# Side-chain swaps in a minibinder against a DUF3291 protein

This site on a DUF3291 domain-containing protein from Actinomycetes posed a problem of mixed chemistry. Leucines and aromatic rings lay among polar side chains, positive charges and exposed backbone, so a binder had to cover greasy surface without burying polar groups unpaired. Every structure and binding outcome here was computed rather than measured.

Target sequence: MPADRSPAYEVHYTWTPIQLLSGAVARRLVAFRVDHQGVTLGGAPAKYARQTAFVPWRDIEAVVLWQQKTAALSPMNYVGLRRRPGAPQLPGANSALSREQTGRLAPHIDHDVFLASRHINLWKLDRGRLAEALETFAPGVAVEEVSNT

Starting minibinder, 75 residues: ESFIQGKVKFMGEEVKPLYFQAELKNNGKPTEDFEKVYQEFKKLYKELRRKGDNVSEKEFKRLHELSAKLFKMND

Predicted structure:
């Protein structure tokens, strides 16, 4: 099947108690999408339009799955992209953070990968579907995993 | 897992990234005001998780109010 006709791997945010009590979004928001053009990294639901990023395949070297430990309730899982040198800056909650700021709290992850990452929160990443989509749309792009030991 | 416990658990998941975000924005440590509200949220969250089905609407609404404060502080 030609890659431009293959179904995308697309995942939406789930509804949350805060959204439901506040008069919930009428339309499901895309948290993560892999298609023939590239990868969509959904912004936070409250700031979705401003923080959502699209990265074309020509800019993508790898998909990076990583974990962050924090003083909060439990470890956090992220999906991000390692992009070619010179790829344009992406919108996102973290776009203004310096290398010092990200290096202080997440030294196990490259700064540029951190800026191209999203917390896997309020949605679930299907590793099998991700792998199938990468094989279909970008067979040279690997999944790399990094834990926070 | 009961319906009310599912709602409490999801609210915990919604709040979870806010502490790390506050650390990132504030030179590695959240503001004093954020920390105070976060600790109140965490204390109530733990209490409500322990109560099983005995969580009242009033208690749940208080947890929601604290979460809304945390979201606003991170704007």
């Amino acid at each position: 099947m030609p890659a431009d006709r293959s179904p995308a791997y697309e995942v939406h945010y789930t509804w949350t108690p805060i959204q439901l009590l506040s008069g919930a979004v009428a339309r499901r928001l895309v948290a993560f999408r892999v298609d023939h053009q590239g990868v969509t990294l959904g912004g936070a639901p409250a700031k979705y339009a401003r923080q959502t990023a699209f990265v074309p395949w020509r800019d993508i070297e790898a998909v990076v799955l990583w974990q962050q430990k924090t003083a909060a309730l439990s470890p956090m899982n992220y999906v991000g992209l390692r992009r070619r040198p010179g790829a344009p800056q992406l919108p996102g909650a973290n776009s203004a953070l310096s290398r010092e700021q990200t290096g202080r709290l997440a030294p196990h992850i490259d700064h540029d990968v951190f800026l191209a990452s999203r917390h896997i929160n309020l949605w679930k990443l299907d590793r099998g579907r991700l792998a199938e989509a990468l094989e279909t749309f970008a067979p040279g792009v690997a999944v790399e995993e990094v834990s926070n030991t | 897992e009961s319906f009310i416990q599912g709602k409490v658990k999801f609210m915990g998941e919604e709040v979870k990234p806010l502490y790390f975000q506050a650390e990132l924005k504030n030179n590695g440590k959240p503001t004093e005001d954020f920390e105070k509200v976060y600790q109140e949220f965490k204390k109530l969250y733990k209490e409500l998780r322990r109560k099983g089905d005995n969580v009242s609407e009033k208690e749940f609404k208080r947890l929601h109010e604290l979460s809304a404060k945390l979201f606003k502080m991170n704007d």

Each variant was made from, and compared with, the best design up to that point, called the baseline. All swaps were in the binder.

## 1. F10M + N27G

F10 in helix 1 only grazed target P17, and loop residue N27 only grazed target R104. Where F10M + N27G was made, predicted affinity climbed, and this became the baseline.

M10 brushed target T14, W15, T16, P17 and L122, while G27 stayed marginal. Elsewhere, binder M11 met target I18, binder E23 met target L105, and binder K16 hydrogen-bonded to the backbone of target S74. Helix 1 may have settled better, but neither swap could be credited alone.

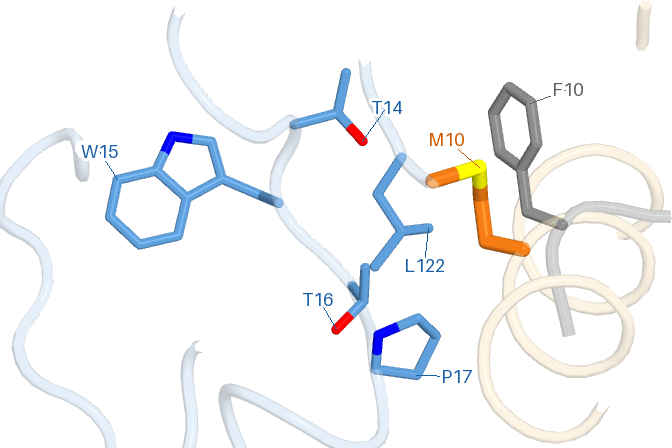
F10M, with the old side chain in gray, the new one in orange, and target T14, W15, T16, P17 and L122 in blue. Dashes in these pictures mark polar contacts in a single prediction; a bond that most other predictions lack is treated as absent in the text.

## 2. G28V + D75Y

Both loop residues made only glancing contact, G28 with target R104 and L105, and D75 with target K47. With G28V + D75Y introduced, modelled affinity fell steeply, and the baseline stayed.

No reliable bound structure emerged. Valine could have strained a loop that relied on glycine's flexibility, and tyrosine removed a negative charge near a lysine.

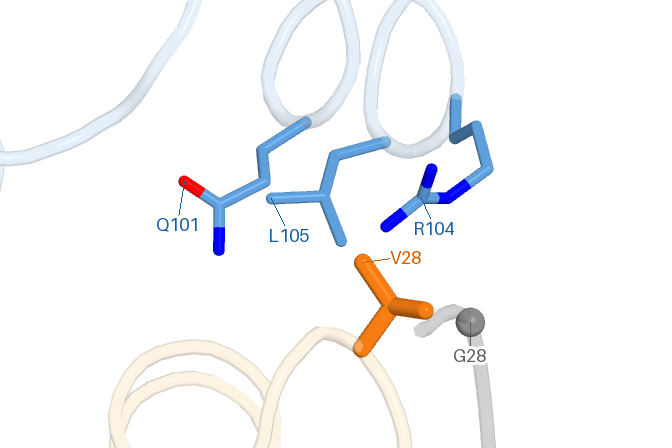
G28V beside target Q101, R104 and L105.

## 3. L24A + F71W

L24 in helix 1 nestled against target L97, L105 and F114, its backbone hydrogen-bonding to target Q101. F71 in helix 3 rested on target I18. The variant was predicted to associate far less readily than the baseline and was dropped.

The binder could not be placed with confidence. Alanine probably left a hydrophobic patch unfilled, although the bulkier tryptophan may also have contributed.

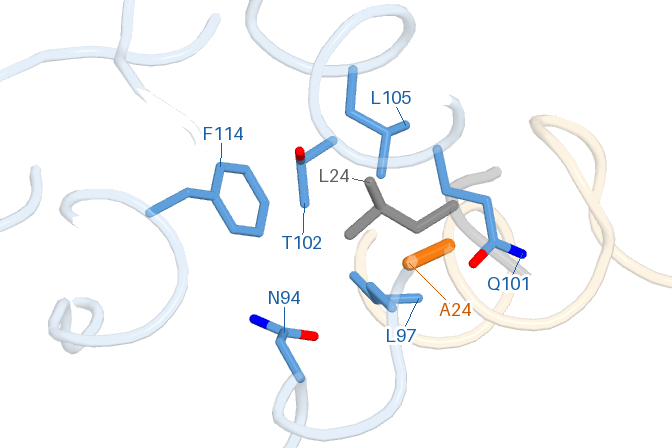
L24A among target L97, Q101, L105 and F114.

## 4. G28F

This swap changed only the loop glycine that skimmed target R104 and L105. Due to G28F, the computed interaction was severely undermined, so glycine stayed.

There was no dependable pose to inspect. Together with the valine variant, this suggested that the loop either lacked room for a large side chain or needed backbone angles that favor glycine.

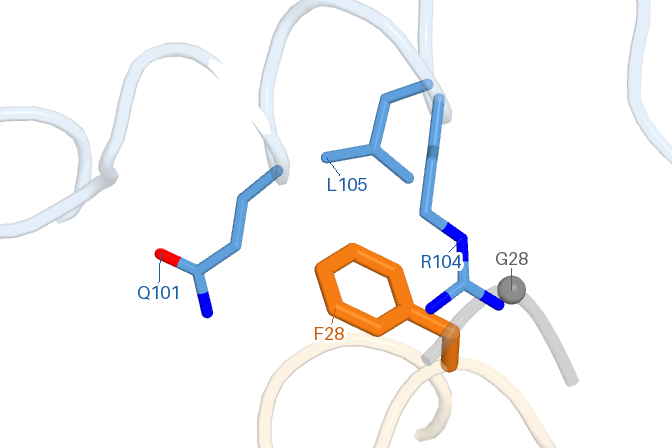
G28F near target Q101, R104 and L105.

## 5. L24Y

L24 sat in the hydrophobic cluster of target L97, L105 and F114. Applied to this binder, L24Y was predicted to be highly detrimental to binding and was not kept.

No convincing complex formed in the model. This single swap showed that position 24 was sensitive in its own right, probably because a long, rigid ring with a polar tip could not fit where leucine did.

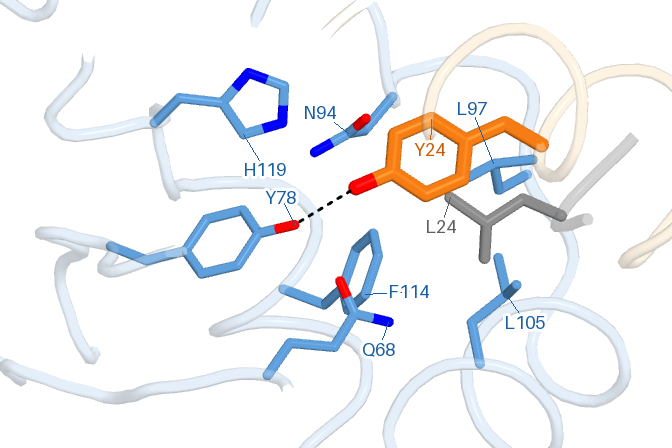
L24Y with target Y78, L97, L105 and F114.

## 6. E14Q + L24R

E14 in helix 1 lay against target T16, I18 and L122, hydrogen-bonding to that threonine and to the isoleucine's backbone. L24 occupied its hydrophobic cluster. Where E14Q + L24R was made, expected affinity plunged, and the baseline stood.

The binding geometry was unresolved. Putting arginine's charge among nonpolar residues seemed the likelier cause, though the milder glutamine swap was not tested alone.

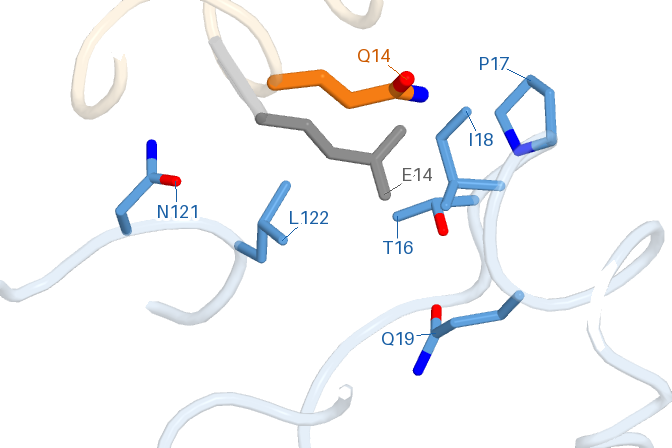
E14Q next to target T16, I18 and L122.

## 7. E14A + Q21M

E14 still held target T16, I18 and L122, while Q21, further along helix 1, scarcely reached target A93 and N94. With both swaps introduced, predicted affinity fell sharply, and neither was retained.

No trustworthy pose was found. Alanine could not supply glutamate's side-chain hydrogen bonds, and methionine replaced a polar group near a target loop. Either could have mattered.

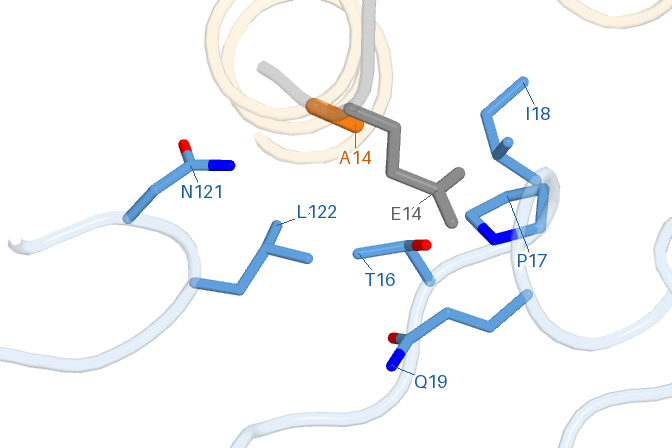
E14A alongside target T16, P17, I18 and L122.

## 8. F71D

F71 in helix 3 made a nonpolar contact with target I18. The F71D variant was predicted to associate more readily than the baseline and replaced it.

D71 formed a salt bridge with target K47, and that charge pairing plausibly drove the gain. Helix 1 contacts changed too. Binder F3 and M10 settled on target W15, and binder K7 on target L20, while binder M11 left target I18 and binder E14 lost its hydrogen bonds to target T16 and I18.

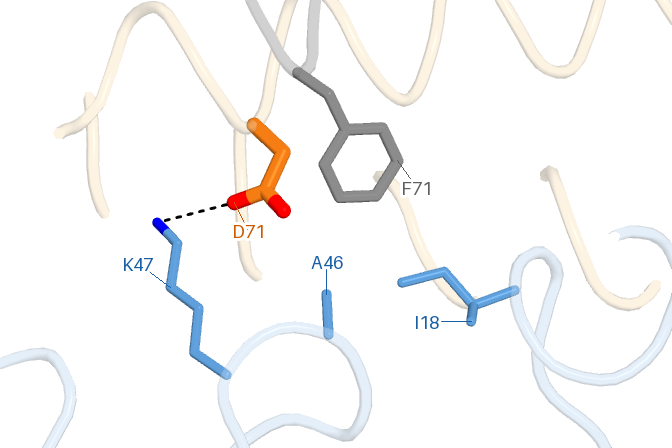
F71D with target I18, A46 and K47.

## 9. L24Y + F60Y

L24 contacted target L97, L105 and F114, and F60 in helix 3 leaned on target L21. Due to L24Y + F60Y, the modelled interaction was badly undermined, and the pair was discarded.

The binder's placement was uncertain. L24Y alone had done the same to an earlier baseline, so this said little about F60Y.

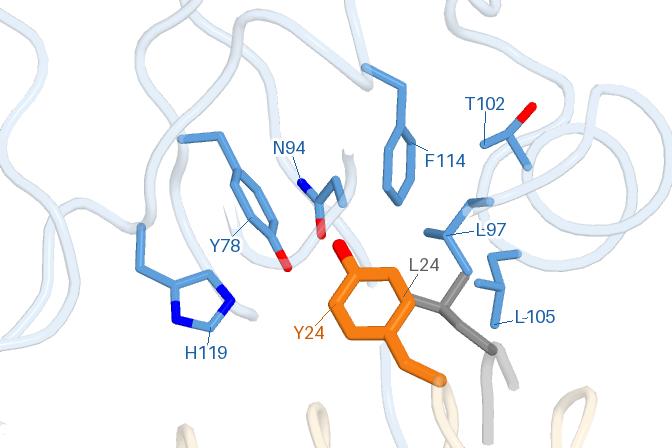
L24Y amid target N94, L97, L105 and F114.

## 10. E13I + F60M

E13 in helix 1 hydrogen-bonded through its backbone to target N121, and F60 covered target L21. Applied together, these swaps were predicted to be detrimental to binding, leaving the baseline unchanged.

I13 kept the backbone bond and added target L122, while M60 still reached target L21. Binder F3 traded target W15 for L20, and binder F20 lost target T70. With contacts both gained and lost, no clear cause stood out.

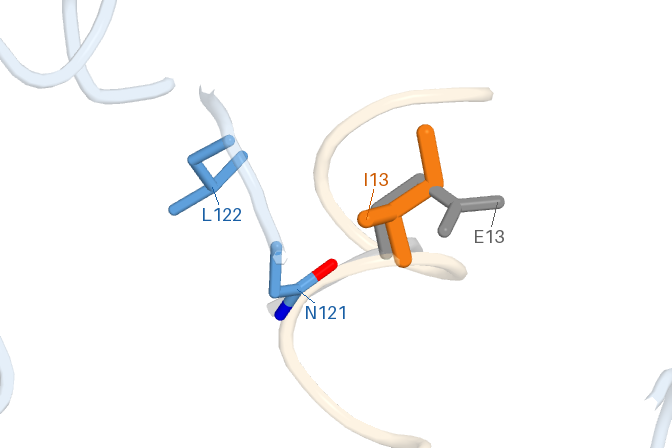
E13I beside target N121 and L122.

## 11. F3E

F3, near the start of helix 1, lay against target W15. Where F3E was made, computed affinity climbed, giving a new baseline.

E3 had no lasting target contact. However, binder E13 now pressed on target N121, binder K16 met target L73, and binder E23 hydrogen-bonded to target T70. The benefit was probably indirect, since glutamate suits both solvent exposure and the N-terminal end of a helix.

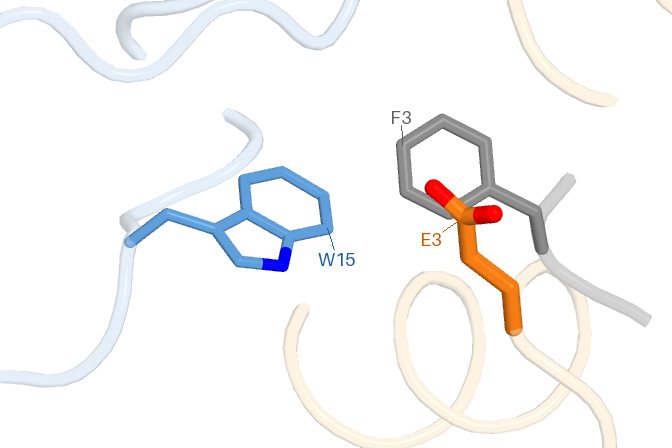
F3E and target W15.

## 12. E13L + F20W

E13 touched and backbone-bonded to target N121. F20 in helix 1 was surrounded by target Q68, T70, M76, Y78, L105 and F114. With E13L + F20W introduced, predicted affinity fell, and both were set aside.

L13 kept the backbone bond and reached target L122. W20 stayed in the pocket and hydrogen-bonded to target Y78, but binder P17 lost target M76 and H119. The larger ring may have nudged the helix outward, although both variants with a hydrophobic residue at position 13 ranked lower, so E13L remained a suspect.

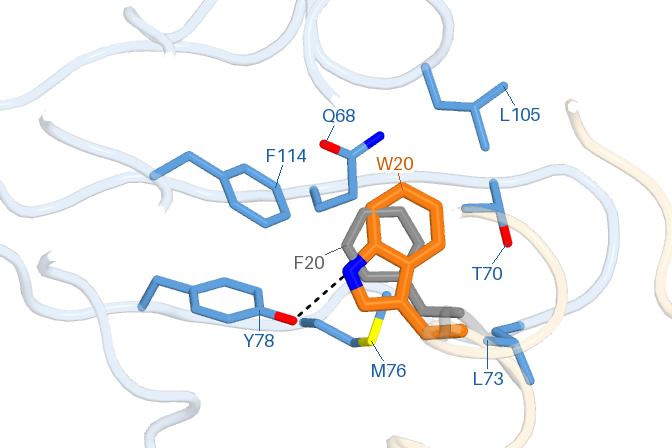
F20W among target Q68, T70, M76, Y78, L105 and F114.

## 13. M10F + H64S

M10 rested on target L122, and H64 in helix 3 hydrogen-bonded to the backbone of target P17. This variant, which restored the starting phenylalanine, was expected to associate more readily than the baseline and took its place.

F10 spread across target T14, W15, L20 and L122, while S64 merely grazed target L21. Binder K7 gained hydrogen bonds to the backbone of target Q19 and L20, and binder E23 lost its bond to target T70. F10 had made little contact in the starting design, so its fit apparently depended on its surroundings, perhaps including room left by serine. The effects of the two swaps were not separated.

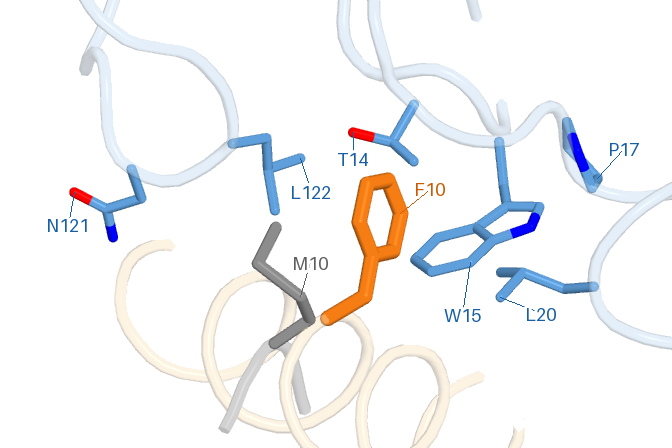
M10F with target T14, W15, L20 and L122.

## 14. F60W

F60 lay across target L20 and L21. Due to F60W, the predicted interaction was undermined, so phenylalanine stayed.

W60 contacted target P17 instead. Binder K7 lost its hydrogen bonds to the target backbone, and binder F10 lost target L20. The larger ring probably fitted the leucine pair poorly and displaced neighboring contacts.

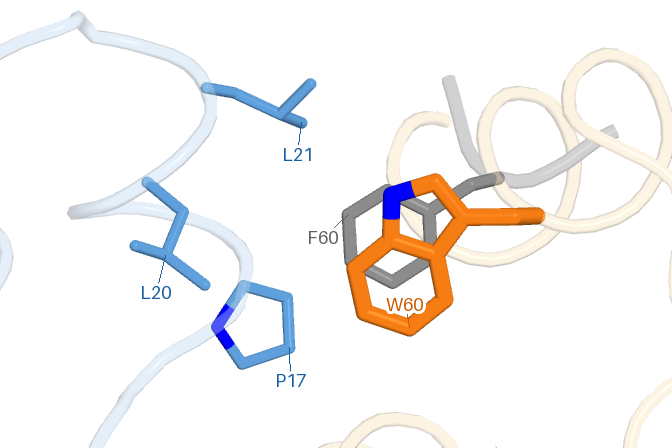
F60W near target P17, L20 and L21.

## 15. K7L + P17R

In helix 1, K7 ran along target W15 and L20 and bonded to the backbone of target Q19 and L20, while binder P17 sat on target H119. Applied to this binder, K7L + P17R was predicted to be strongly detrimental to binding and was rejected.

L7 moved onto target P17, and R17 only skimmed target M76 and H119. Binder E13 also lost its bond to target N121. Leucine's side chain cannot donate hydrogen bonds, and arginine may have been too long for proline's spot, so either could have unseated the helix.

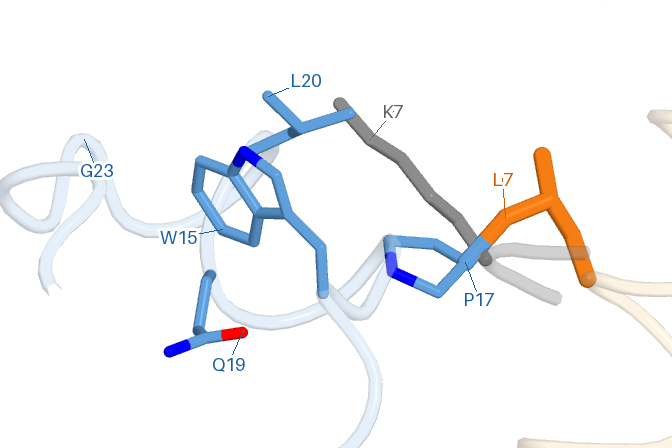
K7L beside target W15, P17, Q19 and L20.

## 16. E23Q

E23 in helix 1 made only faint contact with target T70 and L105. Where E23Q was made, modelled affinity was roughly preserved, and the baseline kept glutamate.

Q23 rested against target T70 and hydrogen-bonded to it. Such a bond may only replace one to water, which would explain the lack of a clear benefit.

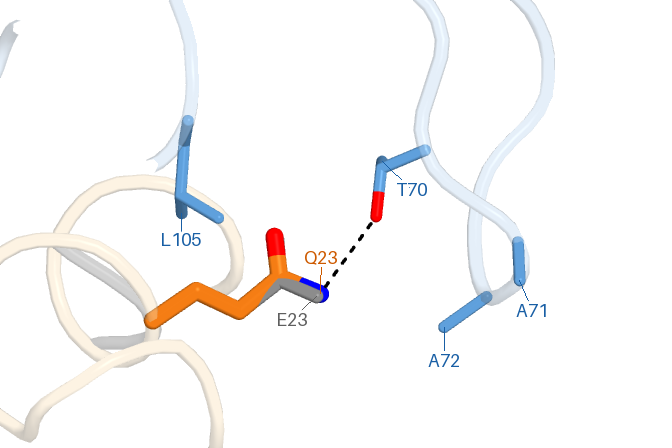
E23Q with target T70, A71, A72 and L105.

## 17. G6K

G6 in helix 1 lay just within reach of target W15. With G6K introduced, predicted affinity fell, and glycine was retained.

K6 likewise only brushed target W15, so the contacts did not explain the loss.

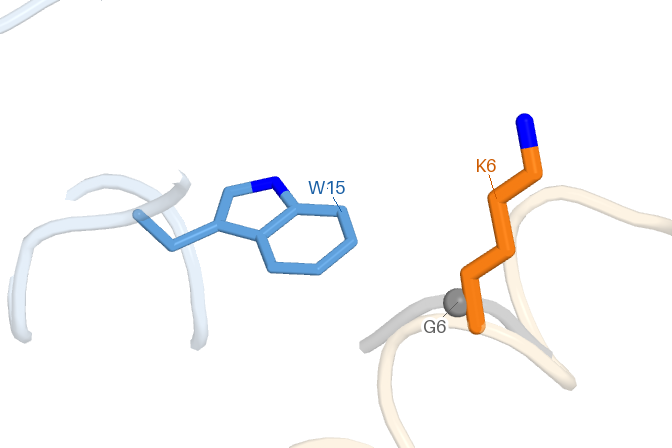
G6K next to target W15.

## The best design and what the target wants

Variant 13 was the best overall and was predicted to bind far better than the start. It carried F3E + N27G + H64S + F71D, with position 10 back at phenylalanine.

Final sequence: ESEIQGKVKFMGEEVKPLYFQAELKNGGKPTEDFEKVYQEFKKLYKELRRKGDNVSEKEFKRLSELSAKLDKMND

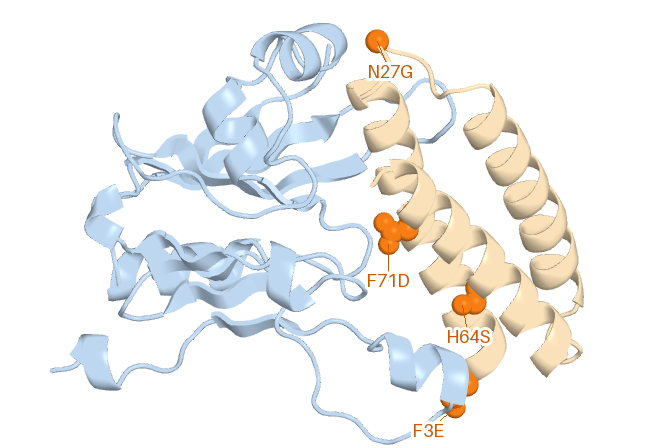
The whole final complex, with the target in pale blue, the binder in pale orange, and side chains that differ from the start as orange spheres.

The predictions favored an interface carried mainly by helix 1, with closely fitted hydrophobic side chains. Binder L24 covered target L97, L105 and F114, and binder F20 filled the adjoining pocket around target M76 and Y78. At the other end, binder F10 lay on target W15, L20 and L122, supported by F60 of helix 3 on target L20 and L21.

Around these, the models favored lysine at position 7 to bond with exposed target backbone, compact proline at 17 against target H119, and aspartates at 71 and 75 to pair with target K47. Binder E13, E14 and Q21 also looked worth keeping, although they, like positions 7, 17, 20 and 75, were only changed in paired swaps. Glutamate was preferred to phenylalanine at position 3, and position 23 accepted glutamate or glutamine.

The clearest things to avoid were tyrosine at 24, phenylalanine in place of the loop glycine at 28, tryptophan at 60 and lysine at 6. Every variant that replaced L24 or G28 ranked far lower, and no move to a larger aromatic ring at 20, 60 or 71 came with better predicted binding.